Interviewer: The target is a SET domain-containing protein from Acidobacteriota: MIEKRHSRIQGWGVFATEPIPKNRRIVTYAGEKITNKESLKREERYLKRGHIWCFKLNRLYVRDAAVGGNVARYINHSCTPNCYTQVIGDTIWIRAARSIRKGEELTYDYSTDGVGSVRCRCRPGCNVML

The site spans a helix, a neighboring strand and C-terminal loops. The starting binder is a nanobody, numbered sequentially rather than by antibody convention: EVQLVESGGGLVQPGGSLTLSCAASGFTIGIYNLAWYRQAPGKKRELVAGIFNGGLIAYADSVKGRFTISRDNAKNSVYLQMNSLRAEDTAVYYCAAIRMLKNPDDSPIYWGQGTLVTVSS

Modelled complex:
Amino acid sequence: MIEKRHSRIQGWGVFATEPIPKNRRIVTYAGEKITNKESLKREERYLKRGHIWCFKLNRLYVRDAAVGGNVARYINHSCTPNCYTQVIGDTIWIRAARSIRKGEELTYDYSTDGVGSVRCRCRPGCNVML
Amino acid sequence: EVQLVESGGGLVQPGGSLTLSCAASGFTIGIYNLAWYRQAPGKKRELVAGIFNGGLIAYADSVKGRFTISRDNAKNSVYLQMNSLRAEDTAVYYCAAIRMLKNPDDSPIYWGQGTLVTVSS
């Protein structure tokens, strides 16, 4: 359904290998389940290196895709995404926000409001900081 | 121990100005996004201004052109210059640090104790 390839947005990206219908559950965001406190330490280290690999589960826990992650960690941010995320218990689903054609790059809104030291590259002239 | 400490609040007449300051300790502000929030009596806390790493700045529509957020990384501090104050700006103002992760639902993560701004004749 999906594959990792070189991205025009940033570094690696994830691409559809077949058409994907709207609302399809595509992949889960895998990674080590860690406490909020542990995540704060790791997040700072990752940010200094230009990465946002942590995904919040709830007030207590975070998924850290730098450890035990899957291909979902390479899905890039977009301000106009074709995917959305849904947290159900401890599971983070990446789902199609619309029909996605074969060969399209998958993106979702990280919901960080363009924050951090990572500049958004979803399109030319985007000034959103990740 | 992480702390954010606001200062500079007080009583001011309509049309007046105040400068709020927020000093951070226990973490480095330079890699975080920083914001000022306010909470008026009986209202929910709302974003007033944010300053992001890399210099991107956002303001609530109600304060655009009147308020200016800035930061001094060397002093580990963030500021809010408030000009042309109105009665509706009366609130407790909070400094906050905003966490950098995907799907935040409880951002910001560090809050100050707040400083009261009262705009009254």
């Amino acid at each position: 359904m999906i594959e990792k390839r070189h991205s025009r947005i940033q570094g690696w990206g994830v691409f559809a290998t077949e058409p994907i219908p709207k609302n399809r559950r595509i992949v889960t965001y895998a990674g080590e389940k860690i406490t909020n406190k542990e995540s704060l330490k790791r997040e700072e280290r990752y940010l200094k290196r230009g990465h946002i690999w942590c995904f919040k589960l709830n007030r207590l826990y975070v998924r850290d895709a730098a450890v035990g992650g899957n291909v979902a960690r390479y899905i890039n941010h977009s301000c106009t995404p074709n995917c959305y995320t849904q947290v159900i218990g401890d599971t983070i689903w990446i789902r199609a926000a619309r029909s996605i054609r074969k060969g399209e790059e998958l993106t979702y809104d990280y919901s960080t409001d363009g924050v951090g030291s990572v500049r958004c590259r979803c399109r030319p002239g985007c000034n959103v900081m990740l | 121990e992480v702390q954010l400490v606001e200062s500079g609040g007080g009583l001011v007449q309509p049309g007046g100005s105040l400068t709020l300051s927020c000093a951070a300790s226990g973490f480095t502000i330079g890699i975080y996004n920083l914001a000022w929030y306010r909470q008026a009596p009986g209202k929910k806390r709302e974003l007033v201004a944010g300053i992001f790493n890399g210099g991107l700045i956002a303001y609530a529509d109600s304060v655009k052109g009147r308020f200016t957020i800035s930061r001094d990384n060397a002093k580990n501090s963030v500021y809010l210059q408030m000009n042309s104050l109105r009665a509706e700006d009366t609130a407790v103002y909070y400094c906050a640090a905003i966490r950098m992760l995907k799907n935040p639902d409880d951002s910001p993560i560090y809050w100050g104790q707040g400083t009261l701004v009262t705009v009254s004749s």

How should we read the results?

Designer: Every structure and binding outcome here is computed, not measured. Each mutant is compared with the baseline, the best design so far.

Interviewer: What do the binder substitutions Leu101→Phe and Lys102→Arg do in CDR3?

Designer: They are predicted to destabilize the complex. Originally, Leu101 rests against target Glu43, Cys54 and Lys56, while Lys102 hydrogen-bonds to target Tyr29 and pairs its backbone with the strand. Larger side chains may not fit, but the mutant cannot be placed reliably.

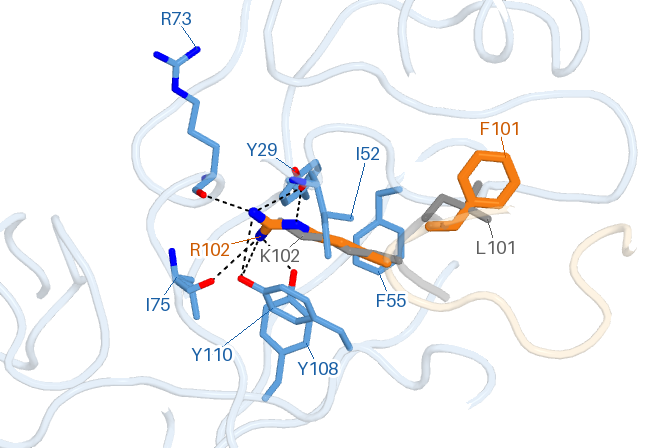
Leu101→Phe and Lys102→Arg near target Tyr29, Phe55 and Tyr110, with old side chains gray, new ones orange and target residues blue. Each close-up shows one of several predicted models, with close polar atoms joined by dashes; the text counts only contacts that most of the models share.

Interviewer: And Met100→Val, next door?

Designer: It is predicted to bind better and becomes the baseline. Valine keeps methionine's contact with target Leu47 and trades Gly116 for Ile52. A compact, branched side chain probably suits that hydrophobic patch.

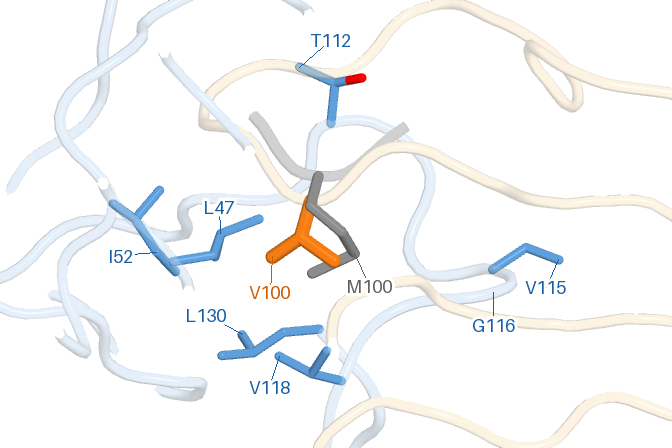
Met100→Val near target Leu47, Ile52 and Gly116.

Interviewer: What about Ile31→Leu in CDR1, with Val100→Met and Leu101→His?

Designer: That mutant scores far below the baseline. Ile31 had touched target Glu44, Leu47 and Lys48; now no dependable arrangement emerges. Losing valine and making position 101 polar could both contribute.

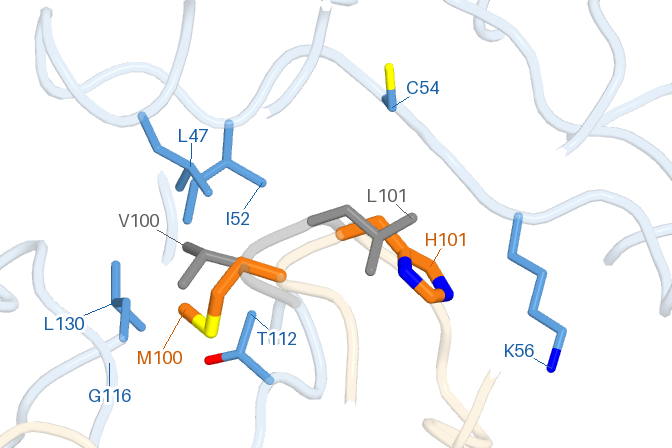
Val100→Met and Leu101→His near target Leu47, Cys54 and Lys56.

Interviewer: Asn53→Phe and Gly54→Arg in CDR2, with Pro104→Asp in CDR3?

Designer: Together they are predicted to stabilize the complex, and all carry forward. The binder shifts. Positions 53 and 54, previously hardly engaged, now reach the target: phenylalanine meets Leu47 and Ile52, and arginine meets Leu130 and the Gly50 backbone. Where proline leaned on target Ser111, Asp104 makes a backbone hydrogen bond, plus a salt bridge to target Lys56. No single substitution can take the credit.

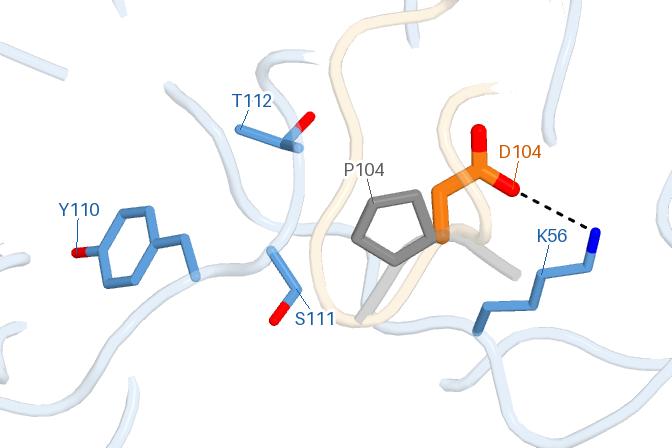
Pro104→Asp near target Lys56 and Ser111.

Interviewer: How does Arg99→Gly fare in CDR3?

Designer: It is far less likely to bind, by the model, and has no trustworthy placement. Arginine grips the target helix, hydrogen-bonding to Asn36, lying against Leu40 and pairing with negatively charged Glu43. Glycine has no side chain to do that.

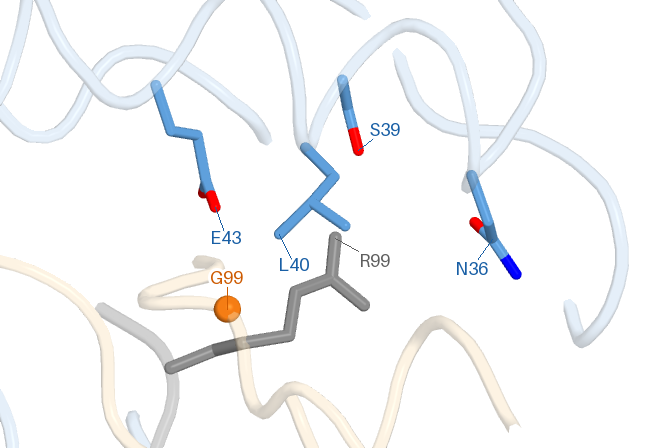
Arg99→Gly near target Asn36, Leu40 and Glu43.

Interviewer: Phe52→His in CDR2, with Asp106→Asn in CDR3?

Designer: The pair scores above the baseline and replaces it. Histidine keeps the contact with target Asp113 but drops Val115. Asparagine stays against target Gly114, without aspartate's hydrogen bond. Removing a negative charge beside target Asp113 plausibly outweighs the losses, though neither substitution is isolated.

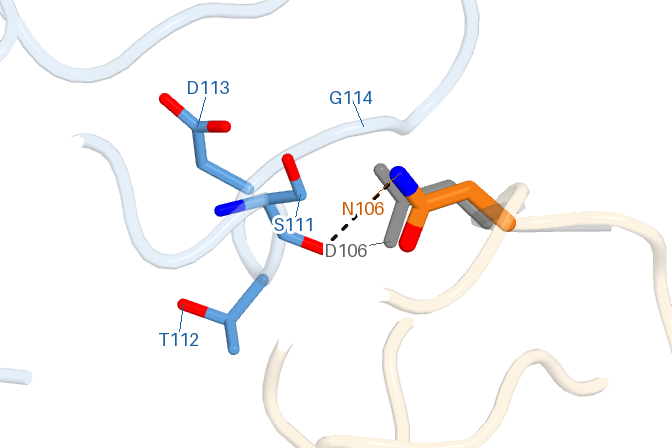
Asp106→Asn near target Asp113 and Gly114.

Interviewer: Phe53→Tyr, Arg54→Gly and Leu101→Phe?

Designer: This mutant is predicted to bind far worse. In the current baseline, Phe53 and Arg54 lie against target Leu130, and Arg54 also bonds to the backbone of target Met129. Those contacts vanish. Phe101 keeps leucine's strand contacts but loses target Glu43, so the damage may be shared.

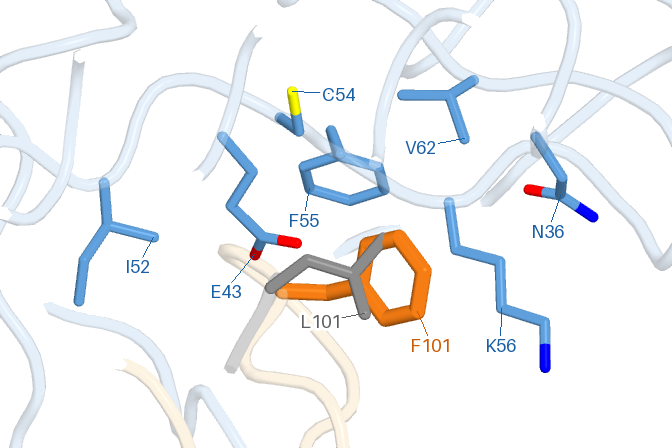
Leu101→Phe near target Glu43, Cys54, Lys56 and Val62.

Interviewer: What happens with Arg99→Tyr and Lys102→Pro?

Designer: They are predicted to destabilize the complex greatly, leaving its geometry uncertain. Tyrosine lacks the charge to pair with target Glu43, and proline lacks a backbone NH, which probably disrupts pairing with the target strand.

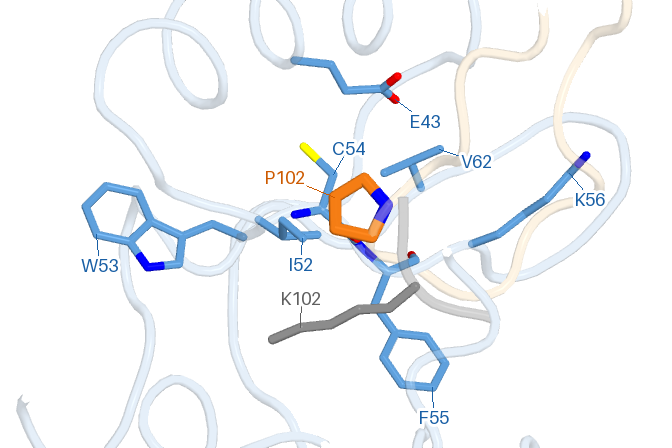
Lys102→Pro, overlaid on the earlier design's pose, near target Cys54, Phe55 and Lys56.

Interviewer: His52→Phe and Ala58→Asn in CDR2, plus Asn106→Pro?

Designer: The model makes this one less likely to bind. Positions 52 and 106 loosen from target Asp113 and Gly114, and position 58 moves from target Val118 to Arg119. Binder Lys102 and Asn103 also lose backbone hydrogen bonds, perhaps because proline constrains their loop.

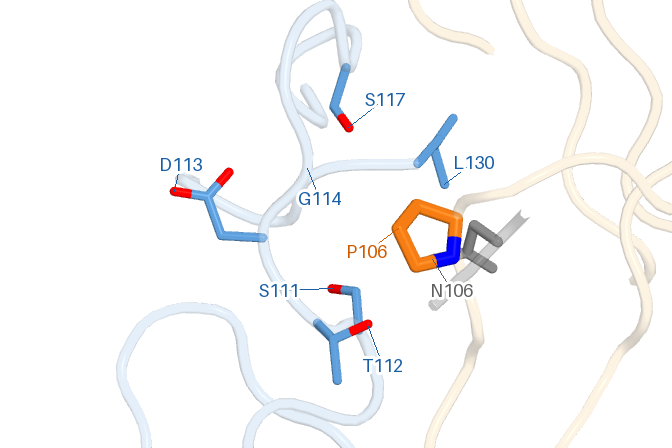
Asn106→Pro near target Asp113, Gly114 and Leu130.

Interviewer: Ile51→Lys in CDR2, with Lys102→Asn?

Designer: They score far below the baseline. Position 51 only grazed target Val115 and now makes no lasting contact. Asn102 preserves the strand pairing and bonds to target Tyr108, but loses Tyr29. Lysine's reach and charge may matter there, although a new charge at 51 could also hurt.

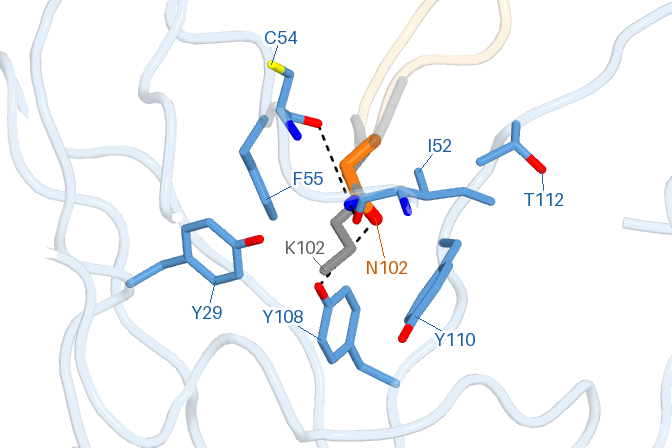
Lys102→Asn near target Tyr29, Phe55 and Tyr108.

Interviewer: Ala58→Val, with Tyr110→Leu in the binder's CDR3?

Designer: Predicted binding is far worse. Position 58 swaps target Val118 for Val115, position 110 loses a faint touch on target Leu40, and binder Leu101 leaves target Glu43. These modest changes don't readily explain so large a drop.

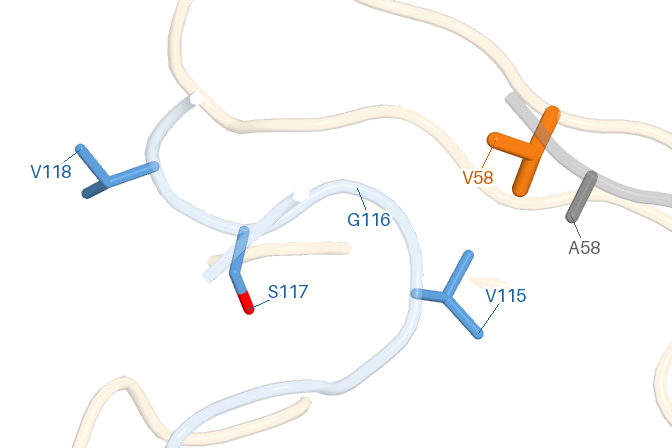
Ala58→Val near target Val115 and Val118.

Interviewer: And Ile57→Val in CDR2?

Designer: It scores about level with the baseline, which stays. Neither side chain consistently touches the target, so trimming a carbon presumably matters little.

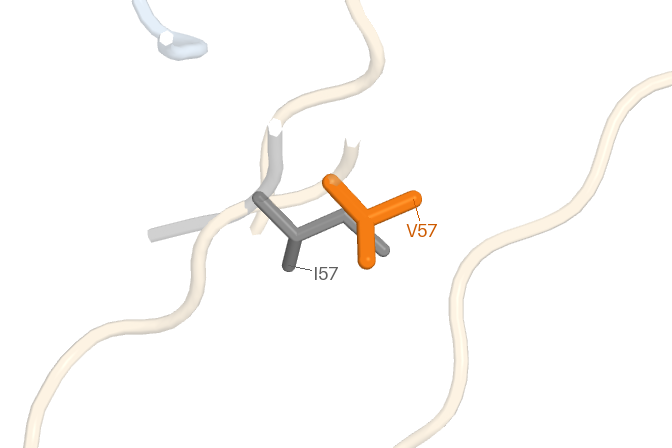
Ile57→Val, with no target residue close enough to draw.

Interviewer: His52→Phe, Arg54→Asp and Asn106→Pro?

Designer: That combination is predicted to bind worse. The binder shifts: Phe52 moves to target Ser117, Val118 and Arg119, Pro106 to target Asp113, and Asp54 forms a salt bridge with target Arg121. Binder Lys102 and Asn103 again lose backbone hydrogen bonds, and the new contacts apparently don't compensate.

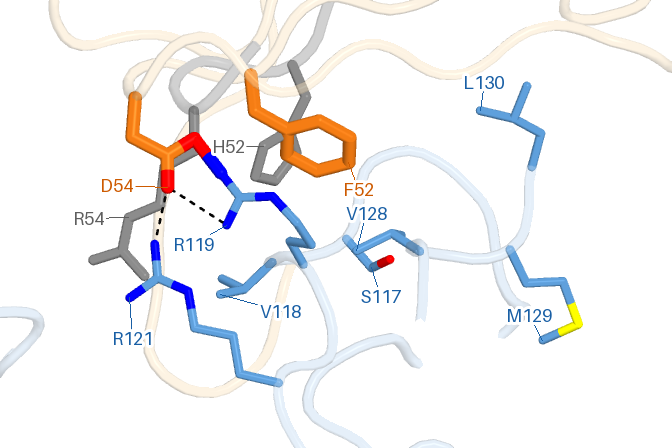
His52→Phe and Arg54→Asp near target Val118, Arg119 and Arg121.

Interviewer: What does Arg99→Tyr do alone?

Designer: By the model, binding becomes far less likely, with no reliable bound structure. Since both glycine and bulky tyrosine fare badly, arginine's charge and hydrogen bonding to the target helix probably matter more than size alone.

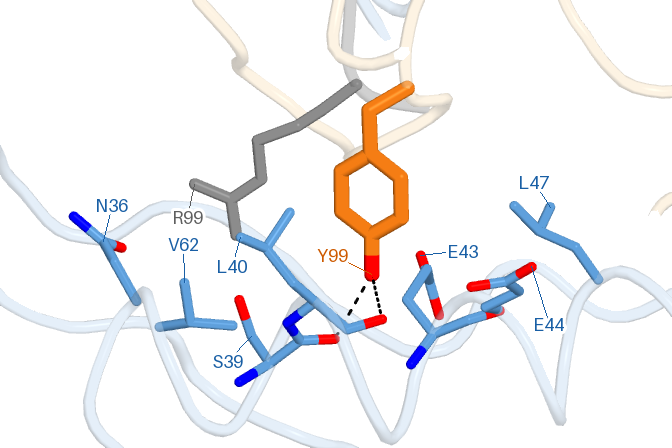
Arg99→Tyr near target Asn36, Leu40 and Glu43.

Interviewer: Ile98→Asn and Leu101→Tyr, both in CDR3?

Designer: They are predicted to destabilize the complex severely, and the new contacts cannot be trusted. Ile98 merely brushed target Gly114, whereas Leu101 nestled among target Glu43, Cys54, Lys56 and Val62. Tyrosine may crowd that space, or asparagine may unsettle the loop.

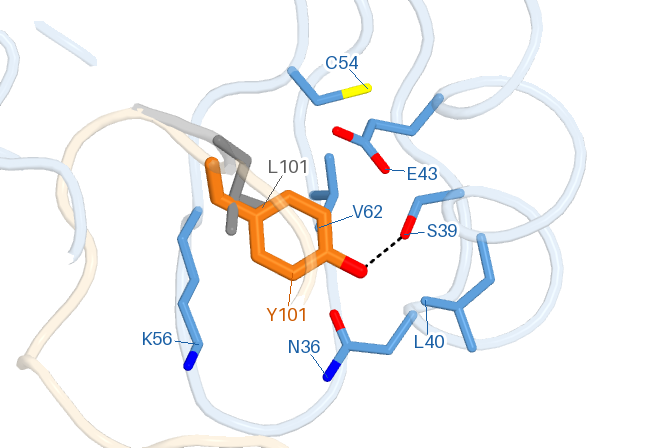
Leu101→Tyr near target Glu43, Cys54, Lys56 and Val62.

Interviewer: Which design ranks highest overall?

Designer: The one carrying Phe52→His, Asn53→Phe, Gly54→Arg, Met100→Val, Pro104→Asp and Asp106→Asn. It is predicted to bind far better than the start, with a confidently modelled interface: EVQLVESGGGLVQPGGSLTLSCAASGFTIGIYNLAWYRQAPGKKRELVAGIHFRGLIAYADSVKGRFTISRDNAKNSVYLQMNSLRAEDTAVYYCAAIRVLKNDDNSPIYWGQGTLVTVSS

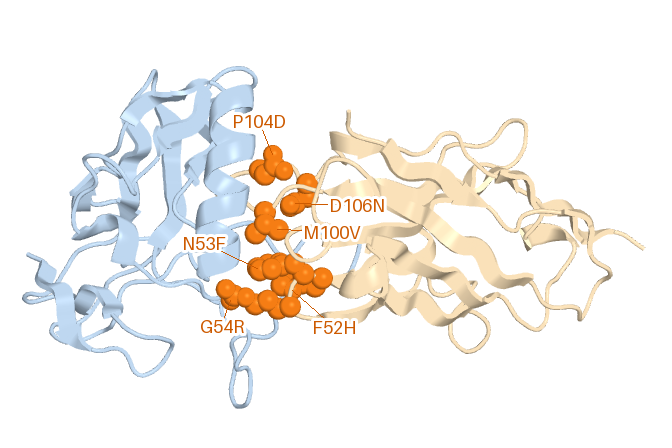
The whole final complex, target pale blue and binder pale orange, with side chains that differ from the start as orange spheres.

Interviewer: So what does this target want from a binder?

Designer: The predictions favor an interface carried by CDR3. They want arginine at 99, facing target Glu43, and compact valine at 100, against target Leu47 and Ile52; single substitutions support both. Combined substitutions suggest keeping leucine at 101 and lysine at 102, which reaches target Tyr29 while its backbone pairs with the strand.

Around that core, again on combined evidence, they favor aspartate at 104 beside target Lys56, histidine at 52 and neutral asparagine at 106 near target Asp113, and phenylalanine at 53 and arginine at 54 against target Leu130. They caution against removing the charge at 99, placing rings at 101, enlarging alanine at 58, or introducing proline at 102 or 106.